# Designing a minibinder for bacterial HU

The target is the bacterial DNA-binding protein HU.

Target sequence: MNKAEFIDLVKEAGKYNSKREAEEAISAFTLAVETALSKGESVELIGFGKFETAEQKGKEGKVPGSDKTYKTEDKRVPKFKPGKTLKQKVEEGK

Starting binder sequence: GSDDDDDEDWIDLSSNSPANRAKLRRFRQANEDIVRELRESGNIEEARRWAAMGAIIFATIAMLLERS

This is the structural model for those sequences.
């Protein structure tokens, strides 16, 4: 399904008056997912999959031959975990 | 099967590598295959739900990858 077809589906499902309103709803959803992930929260779409974060641990140590230390911060990286149905379909398509 | 299957189940949204893009294509194709099969069996409302959810999921993934 391409972007135009998706916008039409969102317009119909949400009963929007225009494609622009449907596009704004899509953007709001995408932003909400980004926001949740920035807080370390997950967004589960039951039956389809889950947006979540995984922590990439920071590193600390000393520069060899120096008294200097270095640190990299822990950070959360976004990941998508496909649900069982999608995973099974991919394996069947082998 | 190997123990590596868990790592292949995840899509890293902070990396736009060729391997990651190939994994995304496989899941996108799987979603389209599900929609097609549901339509062929007459399950039109379920096909619409899968098509809509797949589209929002993959659009969200694309946006996150672009911003990472």
């Amino acid at each position: 399904m391409n972007k135009a077809e998706f916008i039409d589906l969102v317009k119909e499902a949400g009963k929007y008056n225009s494609k622009r309103e449907a596009e704004e709803a899509i953007s709001a959803f995408t932003l909400a997912v980004e926001t949740a992930l920035s807080k370390g929260e997950s967004v589960e779409l039951i039956g389809f999959g889950k947006f979540e974060t995984a922590e990439q641990k920071g590193k600390e140590g000393k520069v060899p031959g120096s008294d200097k230390t270095y640190k990299t911060e822990d950070k959360r990286v976004p990941k998508f975990k496909p649900g069982k149905t999608l995973k099974q379909k991919v394996e069947e398509g082998k | 099967g190997s123990d590596d299957d868990d790592d292949e189940d995840w899509i890293d949204l902070s990396s736009n590598s060729p391997a990651n893009r190939a994994k995304l294509r496989r899941f996108r194709q799987a979603n389209e295959d599900i929609v097609r099969e549901l339509r062929e069996s007459g399950n039109i409302e379920e096909a619409r739900r899968w098509a809509a959810m797949g589209a929002i999921i993959f659009a969200t993934i694309a946006m996150l990858l672009e911003r990472s």

All structures and binding outcomes here are computed predictions, not experimental measurements.

## Asp9Ala and Ile11Tyr

Asp9Ala with Ile11Tyr, both in the binder's N-terminal loop, is predicted to weaken binding, so the starting design remains the incumbent. Ala9 cannot keep the salt bridge to HU's Lys87. Tyr11 preserves a backbone hydrogen bond to HU's Phe80 but loses isoleucine's packing against it. Either loss could matter.

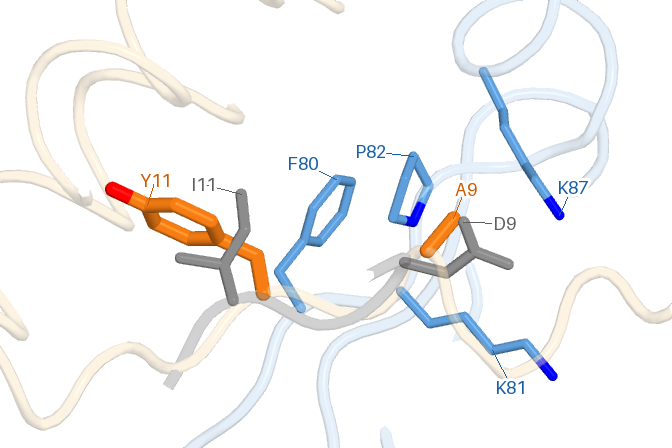
Asp9Ala and Ile11Tyr near HU's Phe80 and Lys87, with old side chains gray, new ones orange and target residues blue. Dashes in these pictures mark polar contacts in a single prediction; the text follows the consensus of the predictions, so the two can differ.

## Asp9Ala and Glu37Asp

Pairing Asp9Ala with Glu37Asp leaves predicted binding about level, and the incumbent stays. The bridge to HU's Lys87 disappears again, while the shorter Asp37 in helix 1 still pairs with HU's Lys89. The Lys87 bridge therefore seems dispensable, pointing to Tyr11 as the likelier problem before.

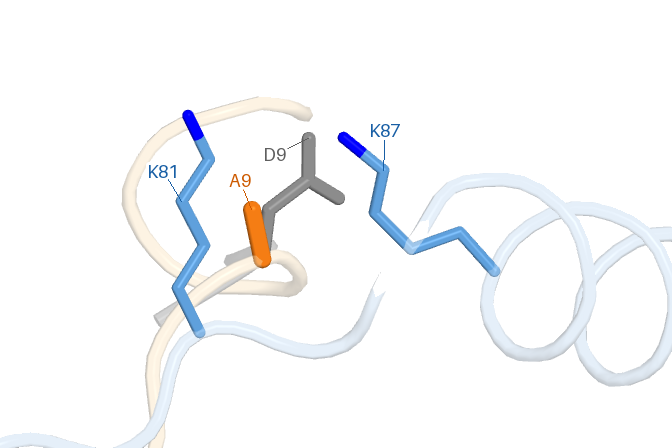
Asp9Ala beside HU's Lys81 and Lys87.

## Ala51Ser and Leu64Tyr

Ala51Ser and Leu64Tyr, in helix 2, make little predicted difference and are not kept. Ser51 gives up contact with HU's Met1. Tyr64 stays against HU's Glu34 and trades Phe51 for Leu37 and Pro78, suggesting there is room for a ring.

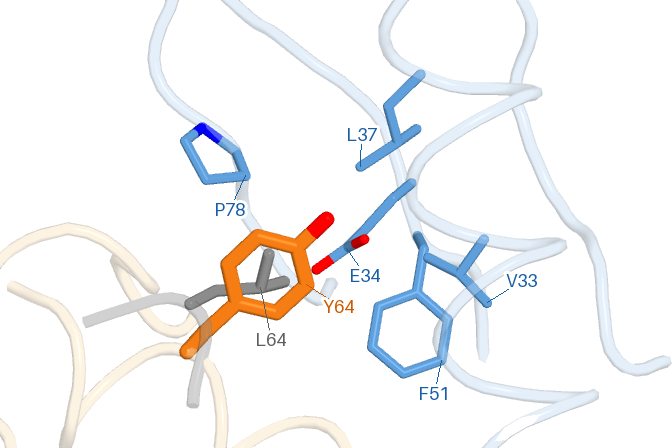
Leu64Tyr among HU's Glu34, Leu37, Phe51 and Pro78.

## Ile11Gln, Ala30Lys and Asn31Asp

With Ile11Gln, Ala30Lys and Asn31Asp, the candidate is predicted to bind far worse and is dropped. Its placement on HU is too uncertain for contacts to be read. Ala30 lay against HU's Lys89 and Val90, so a lysine might be crowded or repelled, but that is conjecture.

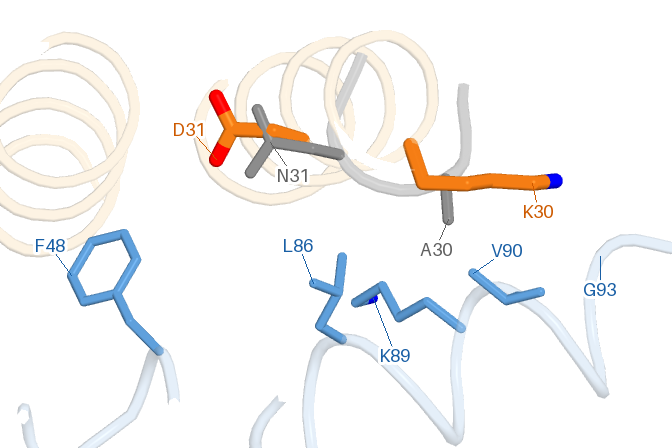
Ala30Lys and Asn31Asp with HU's Leu86, Lys89 and Val90.

## Ala52Phe and Ile56Leu

Ala52Phe plus Ile56Leu is predicted to strengthen binding, giving a new incumbent. In helix 2, Ala52 only grazed HU, whereas Phe52 reaches its Val10 and Ala13. Leu56 keeps HU's Phe29 and exchanges Phe6 for Ile26. Together they probably cover this hydrophobic surface more fully.

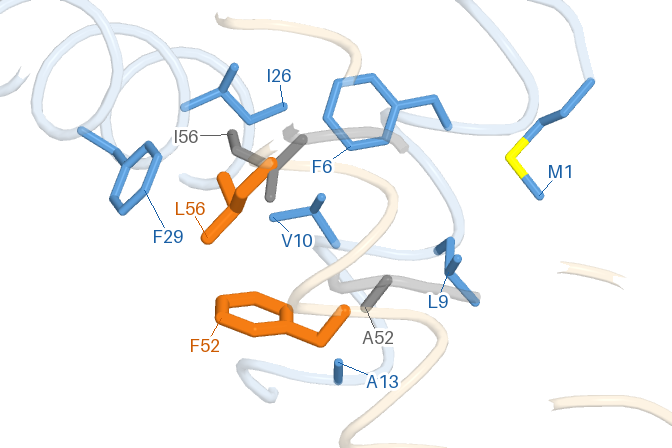
Ala52Phe and Ile56Leu against HU's Val10, Ala13, Ile26 and Phe29.

## Asp12Glu and Thr60Asn

The predicted effect of Asp12Glu and Thr60Asn is negative, and both are discarded. Loop position 12 skims HU either way. Asn60 retains threonine's contacts with HU's Thr30, Val33 and Phe51, adds Phe29 and hydrogen-bonds to Thr30, but binder residues 56, 57 and 63 lose packing. An amide may suit this largely nonpolar patch poorly.

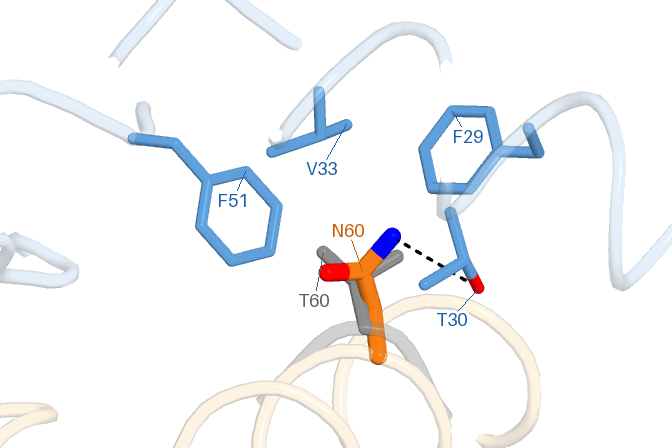
Thr60Asn among HU's Phe29, Thr30, Val33 and Phe51.

## Trp10Val, Arg28Ala and Met63Ile

Combining Trp10Val, Arg28Ala and Met63Ile yields a candidate predicted to bind better, which becomes the incumbent. Val10 leaves HU's Glu52 but still rests on Lys79 and Lys81. Ala28 meets HU's Phe6, where arginine had no lasting contact, and Ile63 moves from Thr30 and Glu34 to Lys3. The binder's Phe52 also gains Gly14 and Tyr16. Smaller side chains may let the binder settle closer, though no single change can be credited.

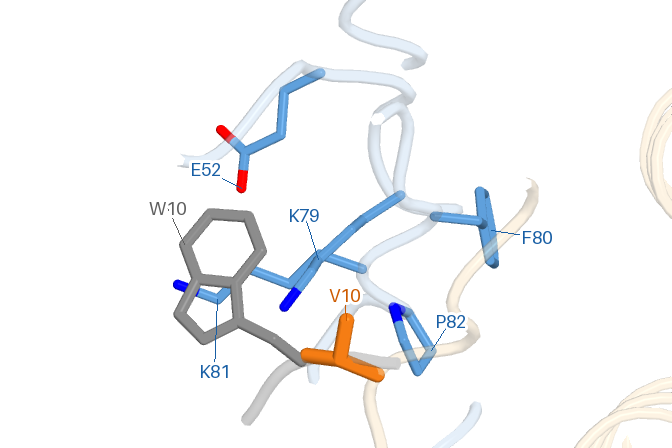
Trp10Val beside HU's Glu52, Lys79 and Lys81.

## Val10Trp and Phe52Ile

Val10Trp with Phe52Ile is predicted to weaken binding and is set aside. Tryptophan touches the same two HU lysines as valine. Ile52 holds HU's Ala13 but loses Gly14 and Tyr16, suggesting that the ring's reach matters, although the restored tryptophan may also cost something.

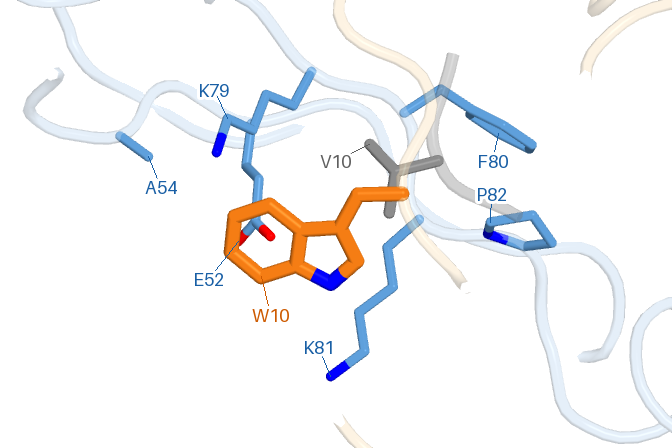
Val10Trp near HU's Lys79 and Lys81.

## Ala30Tyr and Ala51Val

For Ala30Tyr and Ala51Val the predicted effect is negative, so the incumbent stands. Tyr30 swaps HU's Lys89 for Leu86, Lys87 and Val90, while the binder's Phe27 loses those last two. Val51 gains packing with HU's Leu9 and Ala13. The tyrosine may simply displace a neighbor.

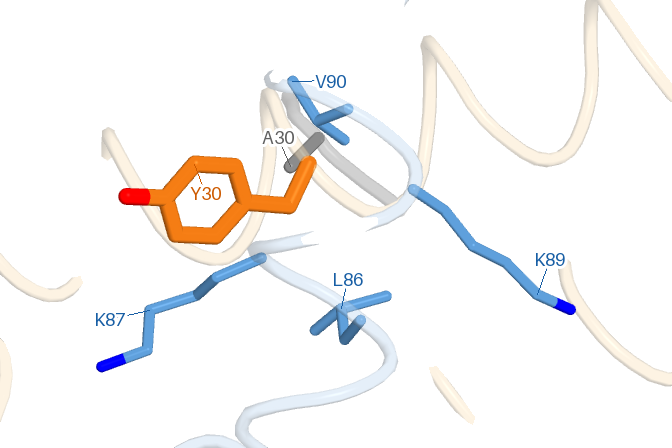
Ala30Tyr against HU's Leu86, Lys87, Lys89 and Val90.

## Ser14Asn, Ala28Gly and Leu56Gln

Ser14Asn, Ala28Gly and Leu56Gln are together predicted to weaken binding sharply, and none is kept. Asn14 settles against HU's Pro78, but Gly28 loses Phe6, and Gln56 keeps only Phe29, losing Val10 and Ile26. Burying a polar amide is probably costly, and glycine may also loosen helix 1.

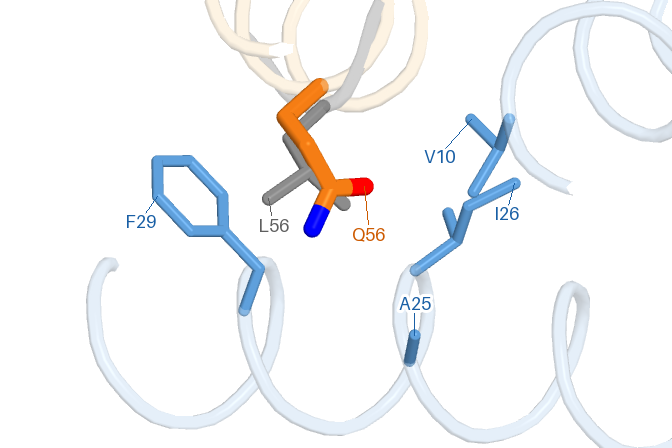
Leu56Gln among HU's Val10, Ile26 and Phe29.

## Val10Leu and Ala30Leu

The candidate carrying Val10Leu and Ala30Leu is predicted to bind much worse and is dropped. Leu10 keeps HU's Lys81 but loses Lys79. Leu30 adds HU's Val90, while the binder's Phe27 loses Leu86 and its Asp33 loses Lys89. Crowding at position 30 would fit the lysine and tyrosine results, though each came with other changes.

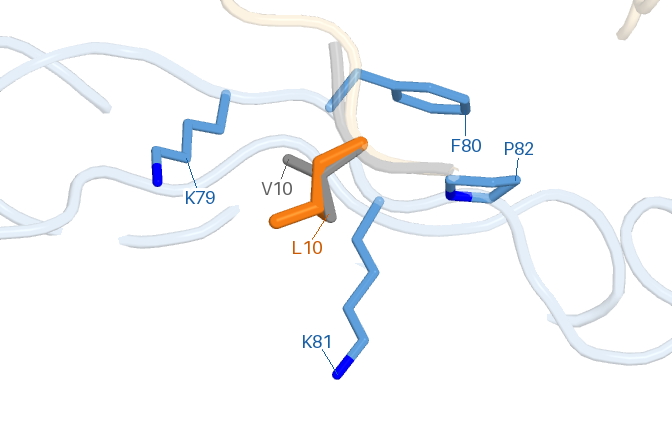
Val10Leu beside HU's Lys79 and Lys81.

## Arg49Asn and Ile61Phe

Arg49Asn and Ile61Phe, both in helix 2, have a strongly negative predicted effect and are not adopted. Position 49 only brushes HU's Phe48 either way, and Phe61 meets HU's Phe51 and Phe80 just as isoleucine did. A few contacts shift elsewhere, but they do not explain so large a drop.

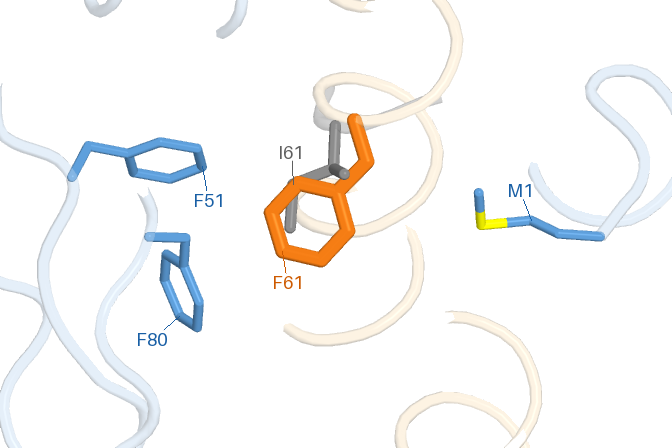
Ile61Phe against HU's Phe51 and Phe80.

## Glu32Trp and Ala59Phe

Introducing Glu32Trp and Ala59Phe is predicted to weaken binding, and the incumbent holds. Trp32 rests on HU's Met1 and Leu9, which glutamate only grazed, and Phe59 adds Lys3 to alanine's Phe6 and Ile26. However, the binder's Ala28 and Ala55 lose packing, so the rings may prop the surfaces apart.

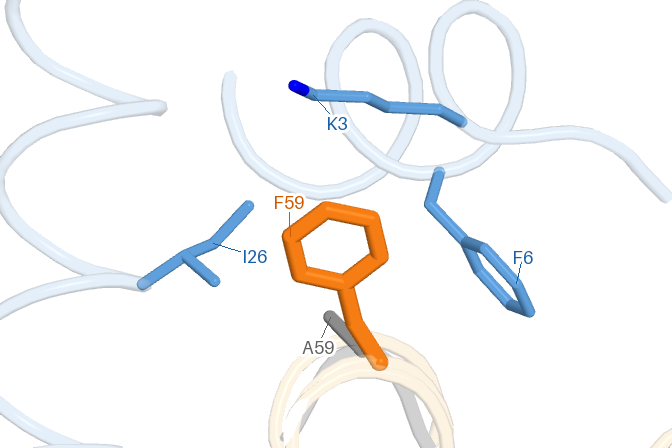
Ala59Phe among HU's Lys3, Phe6 and Ile26.

## Asp3Pro and Leu64Phe

Asp3Pro with Leu64Phe is predicted to bind better and takes over as incumbent. Loop position 3 has no persistent contact before or after. Phe64 keeps HU's Glu34 and gains Val33, which the binder's Thr60 gives up. Extra hydrophobic cover could help, but tyrosine here brought no gain earlier, and proline may contribute indirectly.

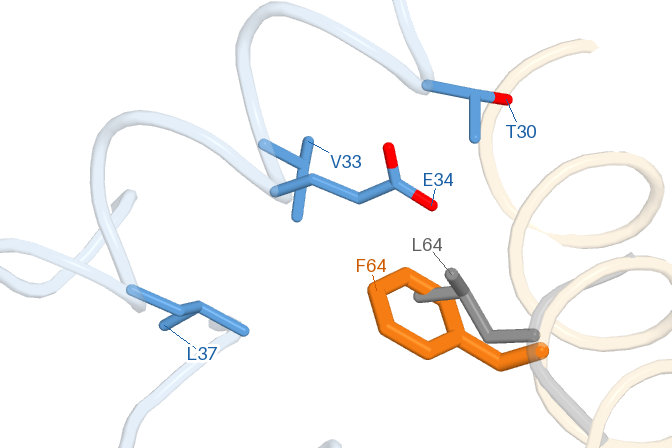
Leu64Phe near HU's Val33 and Glu34.

## Arg25Tyr and Phe58Val

The predicted effect of Arg25Tyr and Phe58Val is negative, so neither carries forward. Tyr25 firms up a glancing contact with HU's Met1. Phe58 spanned HU's Phe6 and Leu86, but valine reaches only Phe6, plausibly leaving a gap.

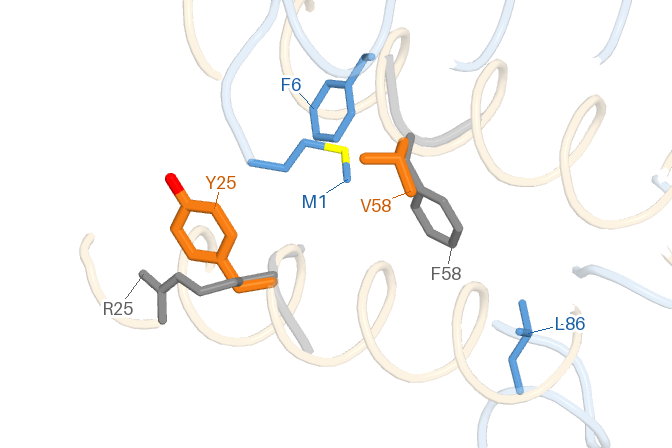
Arg25Tyr and Phe58Val with HU's Met1, Phe6 and Leu86.

## Leu13Gln and Ala51Val

Leu13Gln plus Ala51Val is predicted to weaken binding greatly and is discarded. Gln13 keeps the loop's backbone hydrogen bond to HU's Pro78 but loses Phe51. Val51 again meets HU's Leu9 and Ala13. Losing leucine's hydrophobic contact is a likely cost, although Val51 has now appeared in two weaker candidates.

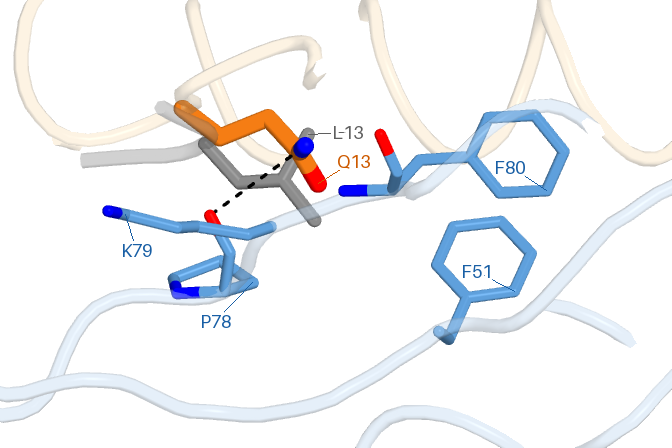
Leu13Gln beside HU's Phe51, Pro78 and Lys79.

## Phe27Ala, Leu56Ile and Phe64Leu

Phe27Ala, Leu56Ile and Phe64Leu leave predicted binding roughly unchanged, and the incumbent stays. Ala27 loses most of the ring's packing with HU's Pro82, Leu86, Lys87 and Val90. Ile56 loses HU's Val10, and Leu64 trades Val33 for Thr30. A new salt bridge from the binder's Glu66 to HU's Lys3 may compensate, or those contacts may matter less than they appear to.

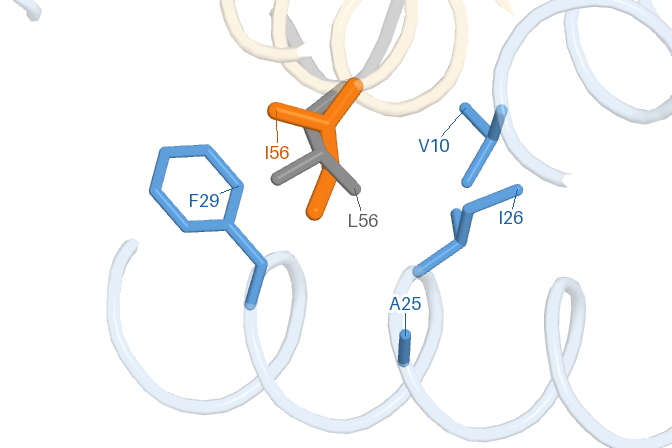
Leu56Ile among HU's Val10, Ile26 and Phe29.

## The final design

The best design is the candidate that introduced Asp3Pro and Leu64Phe, which also carries Trp10Val, Arg28Ala, Ala52Phe, Ile56Leu and Met63Ile. It is predicted to bind far better than the starting design, with a confidently modelled interface.

Final sequence: GSPDDDDEDVIDLSSNSPANRAKLRRFAQANEDIVRELRESGNIEEARRWAFMGALIFATIAIFLERS

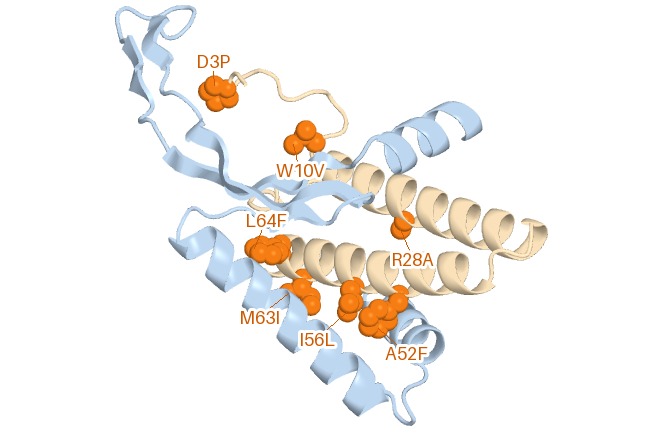
The final complex, with HU pale blue, the binder pale orange and changed side chains as orange spheres.

## What HU wants from a binder

The predictions favor a hydrophobic helix 2, with the caveat that changes were always tested in groups. The binder's Trp50, Met53, Ile57 and Ile61 together cover HU's Phe48, Phe51 and Phe80. Position 52 favors a ring reaching HU's Tyr16, position 56 leucine or isoleucine against Phe29, and position 58 a ring spanning Phe6 and Leu86. Threonine suits position 60, while 64 accepts leucine or an aromatic.

The binder's loop hydrogen-bonds through its backbone to HU's Pro78 and Phe80, with Val10, Ile11 and Leu13 the favored side chains. At the edges, the binder's Glu37 and Arg67 pair with HU's Lys89 and Glu34.

The predictions argue against amides at binder positions 13, 56 and 60, glycine at 28, and added bulk at 30, 51, 59 and 61. A larger side chain appears to help only where it reaches new surface without pushing its neighbors off the target.